# Fitting a nanobody to a type VI secretion protein from Aquitalea

The loops of this site mix positively charged lysines and arginines with greasy leucines and isoleucines. A binder must cover the hydrophobic side chains while finding partners for the charges and backbone groups it shields from water. The target is a zinc-binding Aquitalea protein involved in type VI secretion, or possibly one domain of it. All structures and binding effects here are computed, and none has been tested experimentally.

Target sequence: MKRLIAVDGDKTTAGGTVHASGPGLIHGKKMAYENDPVSCPACGSTGQIICVGERHRLLSHGKRIALQDDECNCRCQPKPRLVVVGHANAHG

Starting nanobody: QVQLVESGGGLAKPGGSLRLSCVATGTIHAILAMGWYRQAPGKDRELVAEILSDGTTNYADSVKGRFTISRDDAKNAVYLQMSDLKSEDTAVYYCNIEAIIFEEGLFAVDEYWGQGTRVTVSS

Backbone model:
């Protein structure tokens, strides 16, 4: 199943924002990784990305890369999911 | 479009050896993981061996010490050297890769499977 790669500035279903660490880059944007911080205005907390599903194989620089529909472990219940928006205008 | 081309299967006697090869072609940004799965008649598909982008390898307990996985990133290829073959190794072997692709302005991870190559080990 194809899943979009999360990058710096991507959102959550609760309006949160991913603050990607790198070190990987795509189109000059930092790739997001497991445990990267996510600010969440809905609950007022900073959460971390939780990688969901079996994908121990998706490593870059020894860390699992974050994908669309991964979870944000903040105070929100249910946990928000990542929504990839960083590539919306890739037309040339 | 990514395509996988498998080769190297066939008939072997117990104690024999085979070398499976799988080459990925198409538009691939990076390969994160490569591996081999197998499915014997009447059984669930199982992981045989995998090799990750950082070189980490994992093997099923039943093949440790007998099989060796390797990859050649310049060729987008993965190999399975099978030694000391046993009748229990009889199965269809499937190449699997997980890769970063670029489609319609987006980067994504997707998974690709080969068609399978049959390995038969019989006395």
């Amino acid at each position: 199943m194809k899943r979009l790669i999360a990058v710096d500035g991507d959102k959550t279903t609760a309006g949160g924002t991913v603050h990607a660490s790198g070190p990987g880059l795509i189109h000059g944007k930092k790739m997001a990784y497991e445990n990267d911080p996510v600010s969440c205005p809905a609950c007022g907390s900073t959460g971390q990305i939780i990688c969901v599903g079996e994908r121990h194989r998706l490593l870059s620089h020894g860390k699992r890369i974050a994908l669309q529909d991964d979870e944000c472990n903040c105070r929100c219940q249910p946990k928000p999911r990542l929504v990839v928006v960083g590539h919306a205008n890739a037309h040339g | 479009q990514v395509q996988l081309v498998e080769s190297g299967g066939g008939l072997a006697k117990p104690g024999g050896s085979l070398r499976l090869s799988c080459v990925a072609t198409g538009t691939i940004h990076a390969i994160l993981a490569m591996g081999w799965y197998r499915q014997a008649p009447g059984k669930d598909r199982e992981l045989v061996a995998e090799i990750l982008s950082d070189g980490t390898t994992n093997y099923a307990d039943s093949v440790k010490g007998r099989f060796t996985i390797s990859r050649d990133d310049a060729k987008n290829a993965v190999y399975l050297q099978m030694s000391d073959l046993k009748s229990e190794d009889t199965a269809v072997y499937y190449c699997n890769i997980e890769a970063i692709i670029f489609e319609e302005g987006l980067f994504a991870v997707d998974e690709y499977w080969g068609q399978g190559t049959r390995v038969t080990v019989s006395s």

Numbering is sequential along each chain rather than by an antibody scheme. Residues belong to the binder unless marked as the target's. Each variant is built on and compared with the reference, the best design so far.

## 1. Positions 32 and 50

The variant combines p.Leu32Trp and p.Glu50Tyr. In CDR1, Leu32 packs against target Leu58 and Ile65; in CDR2, Glu50 hydrogen-bonds to target His56 and forms a salt bridge with target Arg57.

Predicted affinity falls. Trp32 adds contacts with target Leu59 and Ser60, but Tyr50 merely rests against the arginine. The lost polar bonds may outweigh the extra packing.

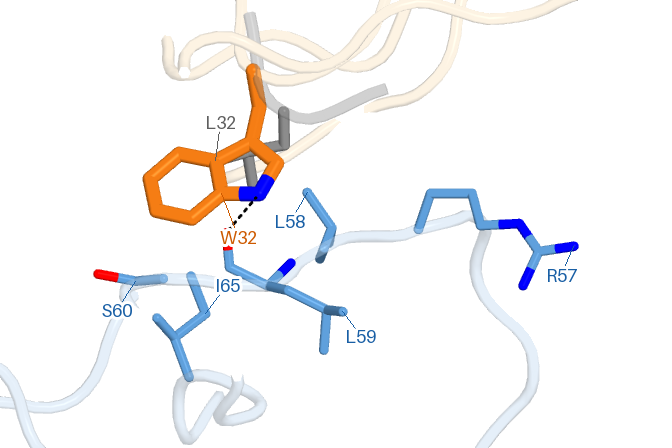
Close-up of p.Leu32Trp (old side chain gray, new orange) with target Arg57, Leu58, Leu59, Ser60 and Ile65 in blue. The close-ups each come from a single predicted structure, whose polar contacts are dashed; only those that persist from model to model count as bonds in the text.

## 2. Positions 107, 109 and 110

CDR3 receives p.Phe107Leu, p.Val109Ile and p.Asp110Glu. The original residues hydrogen-bond to the backbone of target Ile5, Arg3 and Lys2, respectively. Phe107 also touches target Ile26 and His27, and Val109 target Ile5, Leu58 and Leu67.

The variant is predicted to bind far worse. Its placement is uncertain, so contacts cannot explain why.

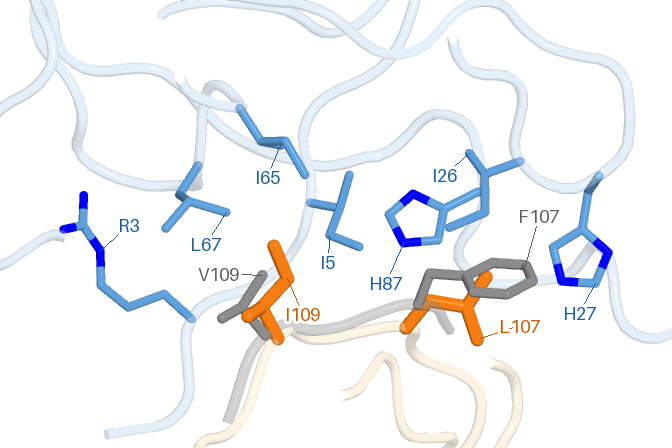
The mutations p.Val109Ile and p.Phe107Leu near target Arg3, Ile5, Ile26 and Leu67.

## 3. Positions 33, 106 and 107

Here p.Ala33Leu joins p.Leu106Gly and p.Phe107Gly. Ala33 touches target Arg57, Leu106 lies against target Leu4 and His87, and Phe107 against target Ile26 and His27.

Predicted affinity is essentially unchanged, and the reference stays. Gly107 keeps the backbone bond to target Ile5, Gly106 makes one to target His27, and Leu33 meets target Leu58. These and other new contacts may offset the missing side chains.

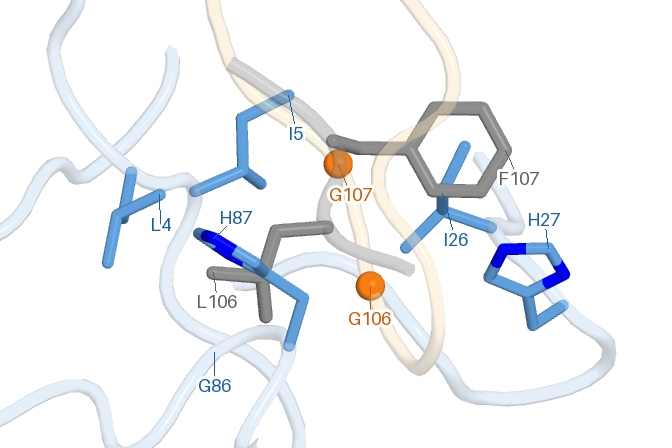
The mutations p.Phe107Gly and p.Leu106Gly near target Leu4, Ile5, His27 and His87.

## 4. Positions 52, 107 and 109

The mutations are p.Leu52Trp, p.Phe107Leu and p.Val109Tyr. Leu52 covers target Arg57 and Leu59, while Phe107 and Val109 pair with the target backbone.

This combination is expected to reduce affinity sharply. No reliable complex emerges; crowding by the two new rings is one possible cause.

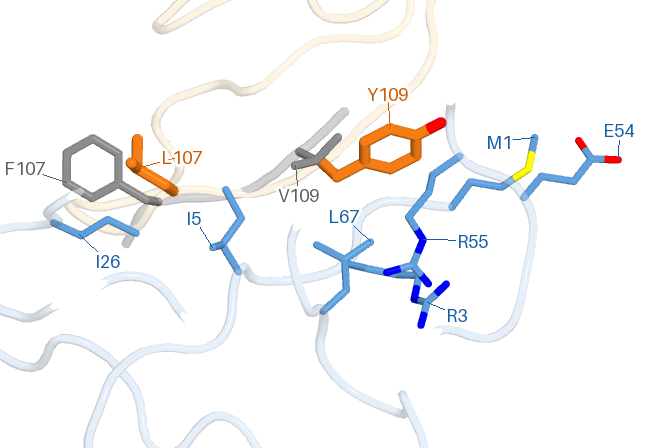
The mutations p.Val109Tyr and p.Phe107Leu near target Arg3, Ile5, Ile26 and Leu67.

## 5. Positions 98, 108 and 109

This variant carries p.Glu98Asp, p.Ala108Ser and p.Val109Ile. Glu98 touches target Leu58, Ala108 target Lys2 and Leu4, and Val109 the patch of target Ile5, Leu58 and Leu67.

Predicted affinity rises, and all three enter the reference. Asp98 gains a salt bridge with target Arg57, Ile109 extends to target Ile65, and Ser108 keeps alanine's contacts. A better-placed charge and fuller packing probably both help, although their shares cannot be separated.

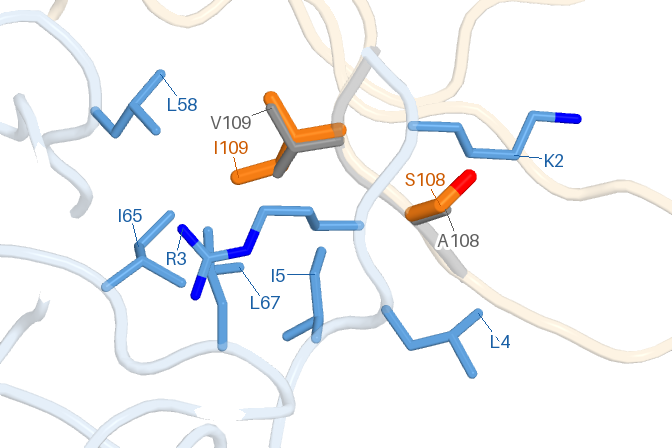
The mutations p.Val109Ile and p.Ala108Ser near target Lys2, Leu4, Leu58 and Ile65.

## 6. Positions 97 and 109

Two isomer swaps come together, p.Ile97Leu and p.Ile109Leu. Ile97 only grazes target Arg57, whereas Ile109 contacts target Ile5, Leu58, Ile65 and Leu67.

Predicted affinity falls steeply. Leu97 remains peripheral, but Leu109 keeps only Leu67 of that target patch and picks up target Leu59. Glu50 also loses its bond to target His56. Branching next to the backbone, as in valine and isoleucine, may suit position 109 better.

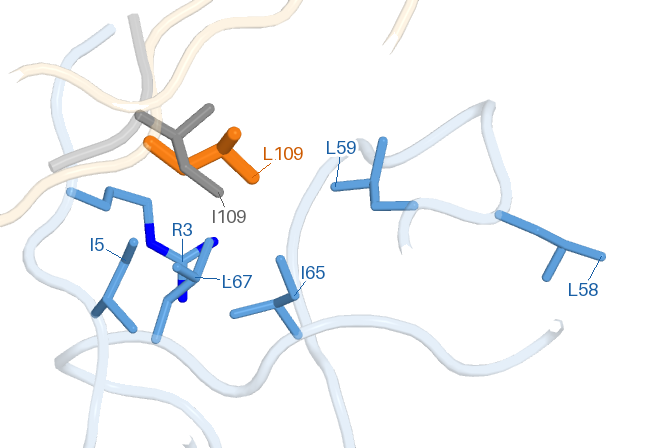
The mutation p.Ile109Leu among target Ile5, Leu58, Leu59, Ile65 and Leu67.

## 7. Positions 103 and 107

Next, p.Glu103Ser accompanies p.Phe107Leu. Glu103 forms a salt bridge with target Lys2; Phe107 packs on target Ile26 and His27 and bonds through its backbone to target Ile5 and His87.

The pair is predicted to bind much worse. Without a dependable binding geometry, the cause stays unresolved.

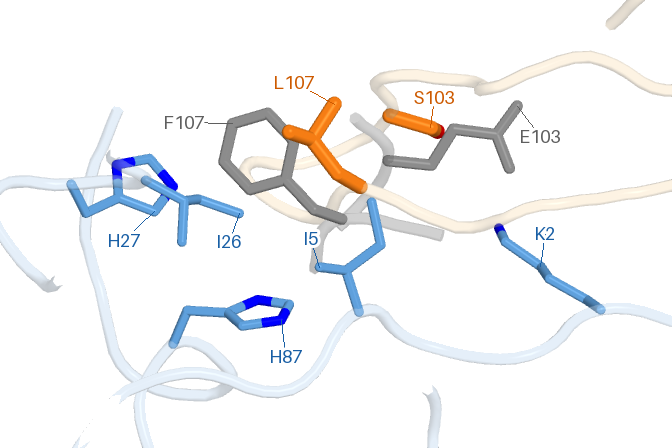
The mutations p.Phe107Leu and p.Glu103Ser near target Lys2, Ile5, Ile26 and His27.

## 8. Positions 100, 102 and 109

The variant introduces p.Ile100Met, p.Phe102Gln and p.Ile109Glu. Ile100 touches target Ile5, Phe102 target His27, and Ile109 the hydrophobic patch.

A large fall in affinity is predicted. Met100 adds target Met31, but Gln102 finds no stable partner and Glu109 retains only target Leu67 from the patch. Asp98 loses its salt bridge too. Placing a charge among greasy side chains is a likely contributor.

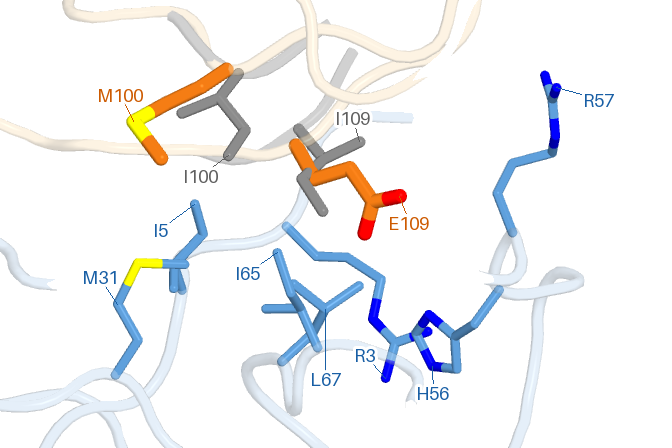
The mutations p.Ile109Glu and p.Ile100Met near target Ile5, Met31, Ile65 and Leu67.

## 9. Positions 109 and 110

With p.Ile109Tyr and p.Asp110Trp, two neighbors become aromatic. Ile109 occupies the patch, while Asp110 touches target Lys2 and bonds to the backbone of target Met1.

The change is expected to reduce affinity greatly. Trp110 only brushes its neighbors, and both Tyr109 and Leu32 lose target Leu58. The added bulk may shift the nanobody.

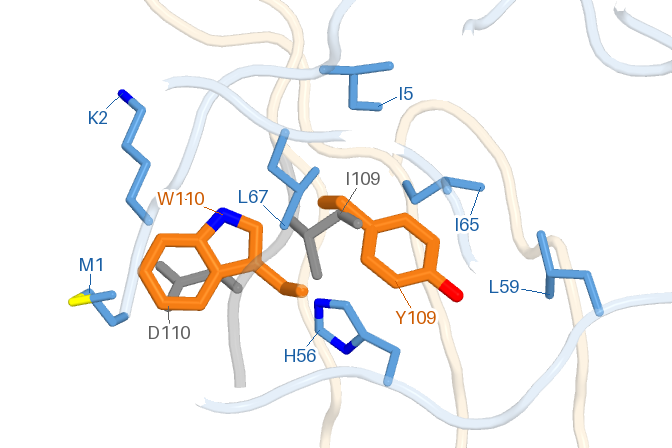
The mutations p.Ile109Tyr and p.Asp110Trp near target Met1, Lys2, Ile5 and Ile65.

## 10. Positions 97 and 98

Here p.Ile97Gln comes with p.Asp98Glu. Ile97 skims target Arg57, with which Asp98 forms a salt bridge.

Predicted affinity falls a long way. Gln97 has no lasting contact, and Glu98 lies against target His56 and Leu58 without the bridge. An extra methylene apparently misplaces the same charge.

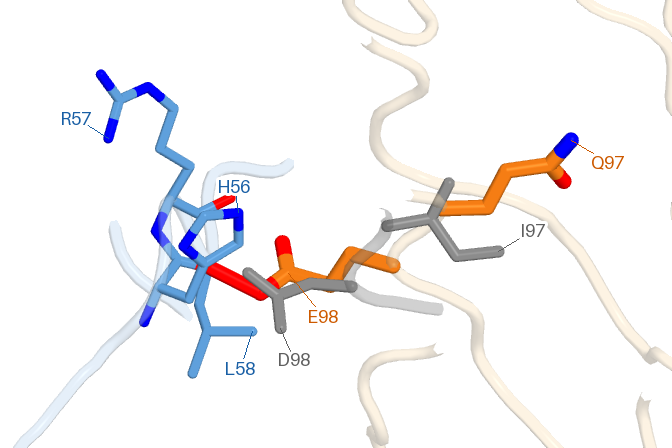
The mutations p.Asp98Glu and p.Ile97Gln near target His56, Arg57 and Leu58.

## 11. Positions 98 and 110

The mutations p.Asp98Phe and p.Asp110Gln replace acids that contact target Arg57 and Leu58, and target Met1 and Lys2, respectively.

This variant is predicted to bind worse. Phe98 packs on target Met1, Arg57 and Leu58 but cannot form a salt bridge, and Gln110 loses the hydrogen bond. Neutral groups seem poorer partners for this basic surface.

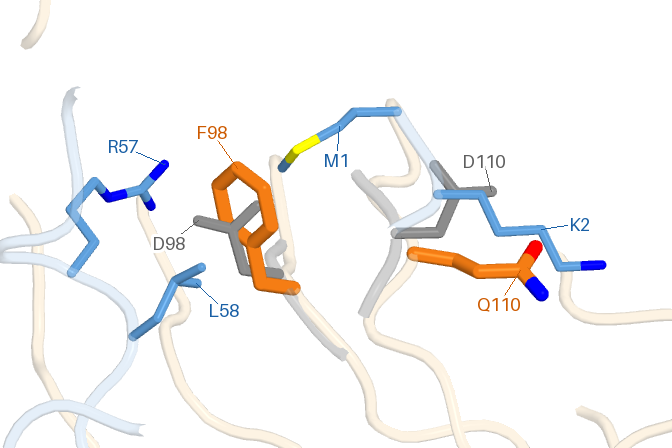
The mutations p.Asp98Phe and p.Asp110Gln near target Met1, Lys2, Arg57 and Leu58.

## 12. Positions 30 and 107

The variant pairs p.Ala30Met with p.Phe107Leu. Ala30 has no consistent target contact; Phe107 lies against target Ile26 and His27.

The pair is expected to enhance affinity and joins the reference. Met30 only grazes target Ser60, while Leu107 keeps its backbone bond to target Ile5 and packs on target Ile5, Ile26, Lys29 and Met31. Leucine may nestle better here, but it also appears in variants 2, 4 and 7, so any benefit seems to depend on the surrounding sequence.

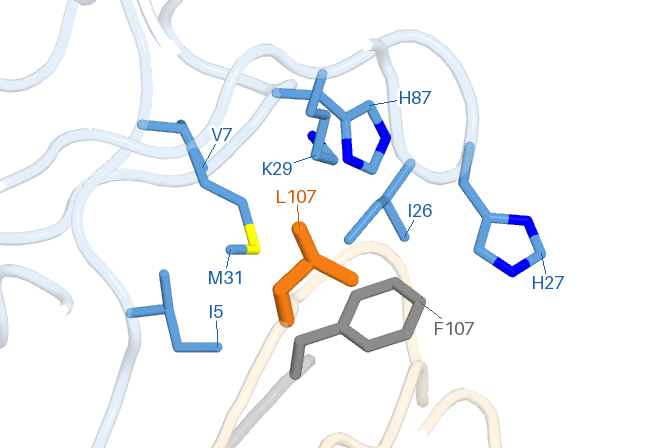
The mutation p.Phe107Leu among target Ile5, Ile26, His27, Lys29 and Met31.

## 13. Positions 54 and 110

Now p.Asp54Gly meets p.Asp110Glu. Asp54, in CDR2, brushes target Leu59, and Asp110 bonds to the backbone of target Lys2.

Predicted affinity falls sharply. The modeled complex is too uncertain to implicate either mutation.

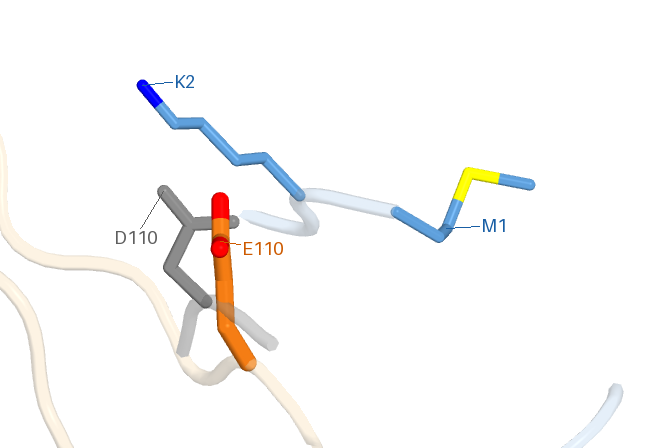
The mutation p.Asp110Glu beside target Met1 and Lys2.

## 14. Positions 54, 58 and 98

This set comprises p.Asp54Gly, p.Asn58Thr and p.Asp98Glu. Asp54 and Asn58 make little or no target contact, while Asp98 pairs with target Arg57.

Much worse binding is predicted, with no trustworthy placement. Losing the salt bridge would echo variant 10, but that is conjecture.

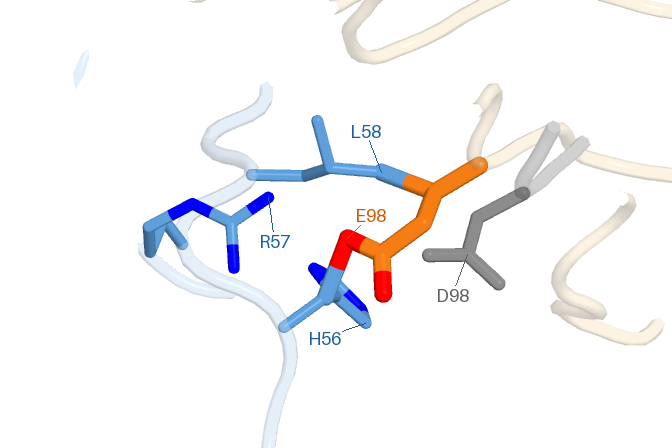
The mutation p.Asp98Glu near target His56, Arg57 and Leu58.

## 15. Positions 54, 98 and 107

Alongside p.Asp54Val, the mutations p.Asp98Glu and p.Leu107Phe restore starting residues. Asp54 skims target Leu59, Asp98 pairs with target Arg57, and Leu107 contacts target Ile5, Ile26, Lys29 and Met31.

Together they are expected to reduce affinity greatly. Val54 has no steady partner, Glu98 trades the salt bridge for a bond to the backbone of target Leu58, and Phe107 swings toward target His27 and His87. Undoing earlier contacts probably contributes.

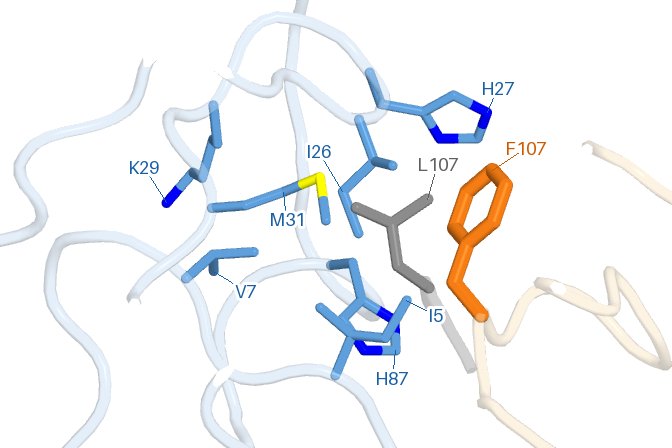
The mutation p.Leu107Phe near target Ile26, His27, Lys29, Met31 and His87.

## 16. Positions 30, 52 and 109

The mutations are p.Met30Trp, p.Leu52Asp and p.Ile109Val. Met30 grazes target Ser60, Leu52 covers target Arg57, and Ile109 touches target Ile5, Leu58 and Ile65.

The variant is predicted to bind far worse. It adopts no convincing orientation, leaving the reason open.

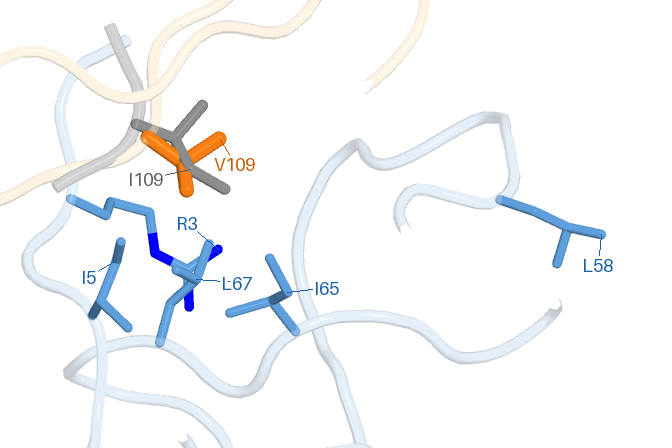
The mutation p.Ile109Val among target Arg3, Ile5, Leu58 and Ile65.

## 17. Positions 29, 103 and 110

This variant combines p.His29Ser, p.Glu103Ser and p.Asp110Glu. His29 rests on target Ile26. Glu103 pairs with the charge of target Lys2, and Asp110 with its backbone.

Predicted affinity rises, making this the reference. Ser29 hydrogen-bonds to target His27, Met30 now covers target Ile26, and Glu110 takes over the salt bridge that Ser103 cannot make. This handover may explain why the two mutations work together, after appearing separately in variants 2, 7 and 13.

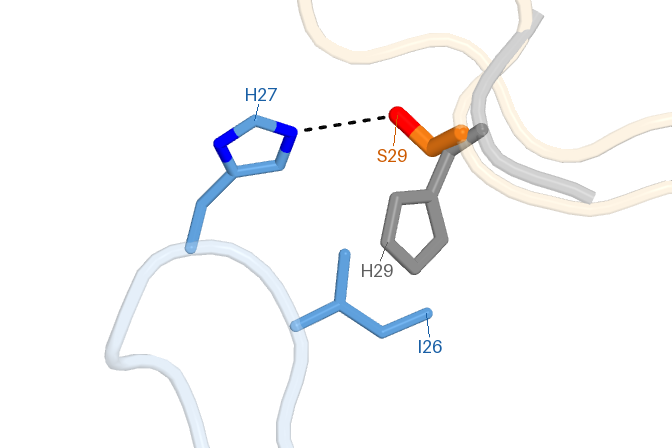
The mutation p.His29Ser beside target Ile26 and His27.

## 18. Positions 54 and 100

Here p.Asp54Tyr accompanies p.Ile100Leu. Asp54 is peripheral, whereas Ile100 packs on target Ile5, Ile26 and Met31.

Predicted affinity falls steeply. No well-defined complex forms, so neither mutation can be singled out.

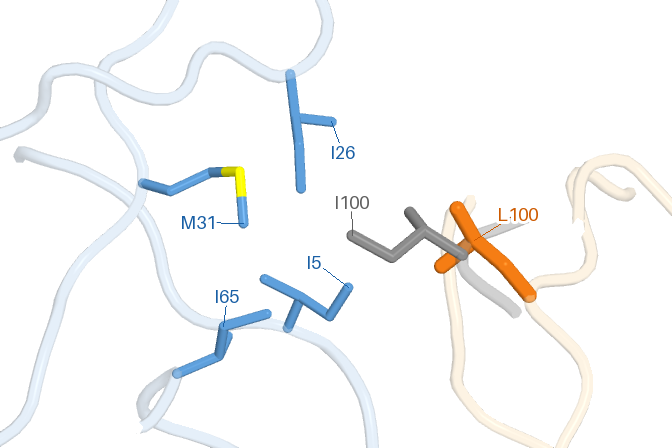
The mutation p.Ile100Leu among target Ile5, Ile26, Met31 and Ile65.

## What the target wants

Variant 17 is the best design overall, with a confidently modeled interface and far higher predicted affinity than the start. It accumulates the mutations of variants 5, 12 and 17.

Final nanobody: QVQLVESGGGLAKPGGSLRLSCVATGTISMILAMGWYRQAPGKDRELVAEILSDGTTNYADSVKGRFTISRDDAKNAVYLQMSDLKSEDTAVYYCNIDAIIFSEGLLSIEEYWGQGTRVTVSS

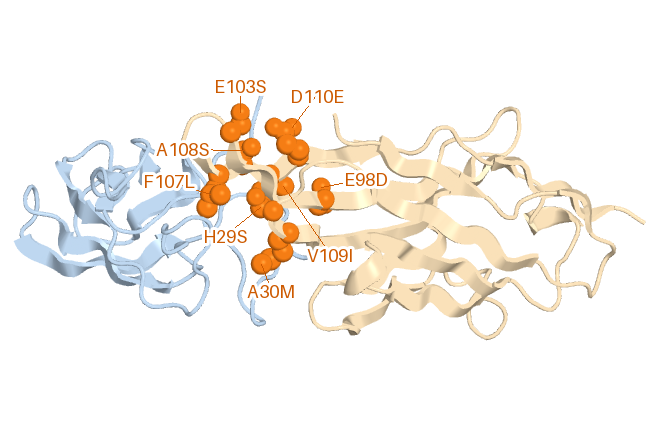
The final complex, with the target pale blue, the binder pale orange and side chains that differ from the start as orange spheres.

The predictions favor a CDR3 whose backbone pairs with target Ile5 and Arg3 through positions 107 and 109, surrounded by moderately sized aliphatic side chains. Ile100 and Leu107 cover target Ile5, Ile26 and Met31, while Ile109 and Leu32 meet at target Leu58. Met30, Leu52, Phe102 and Leu106 extend the packing, and Ser29 and Ser53 add hydrogen bonds.

They also favor acids of the right reach. Glu50 and the shorter Asp98 pair with target Arg57, supported by a hydrogen bond from Asn96, and Asp98 also reaches target Arg3. Glu110, in company with Ser103, pairs with target Lys2.

The models argue against removing the acids at 50 and 98, lengthening Asp98, or putting leucine, tyrosine or glutamate at 109. Every variant altering Asp54 or Ile97 also fares poorly, despite their marginal contacts. Because the mutations always come in groups, these preferences apply most securely to combinations.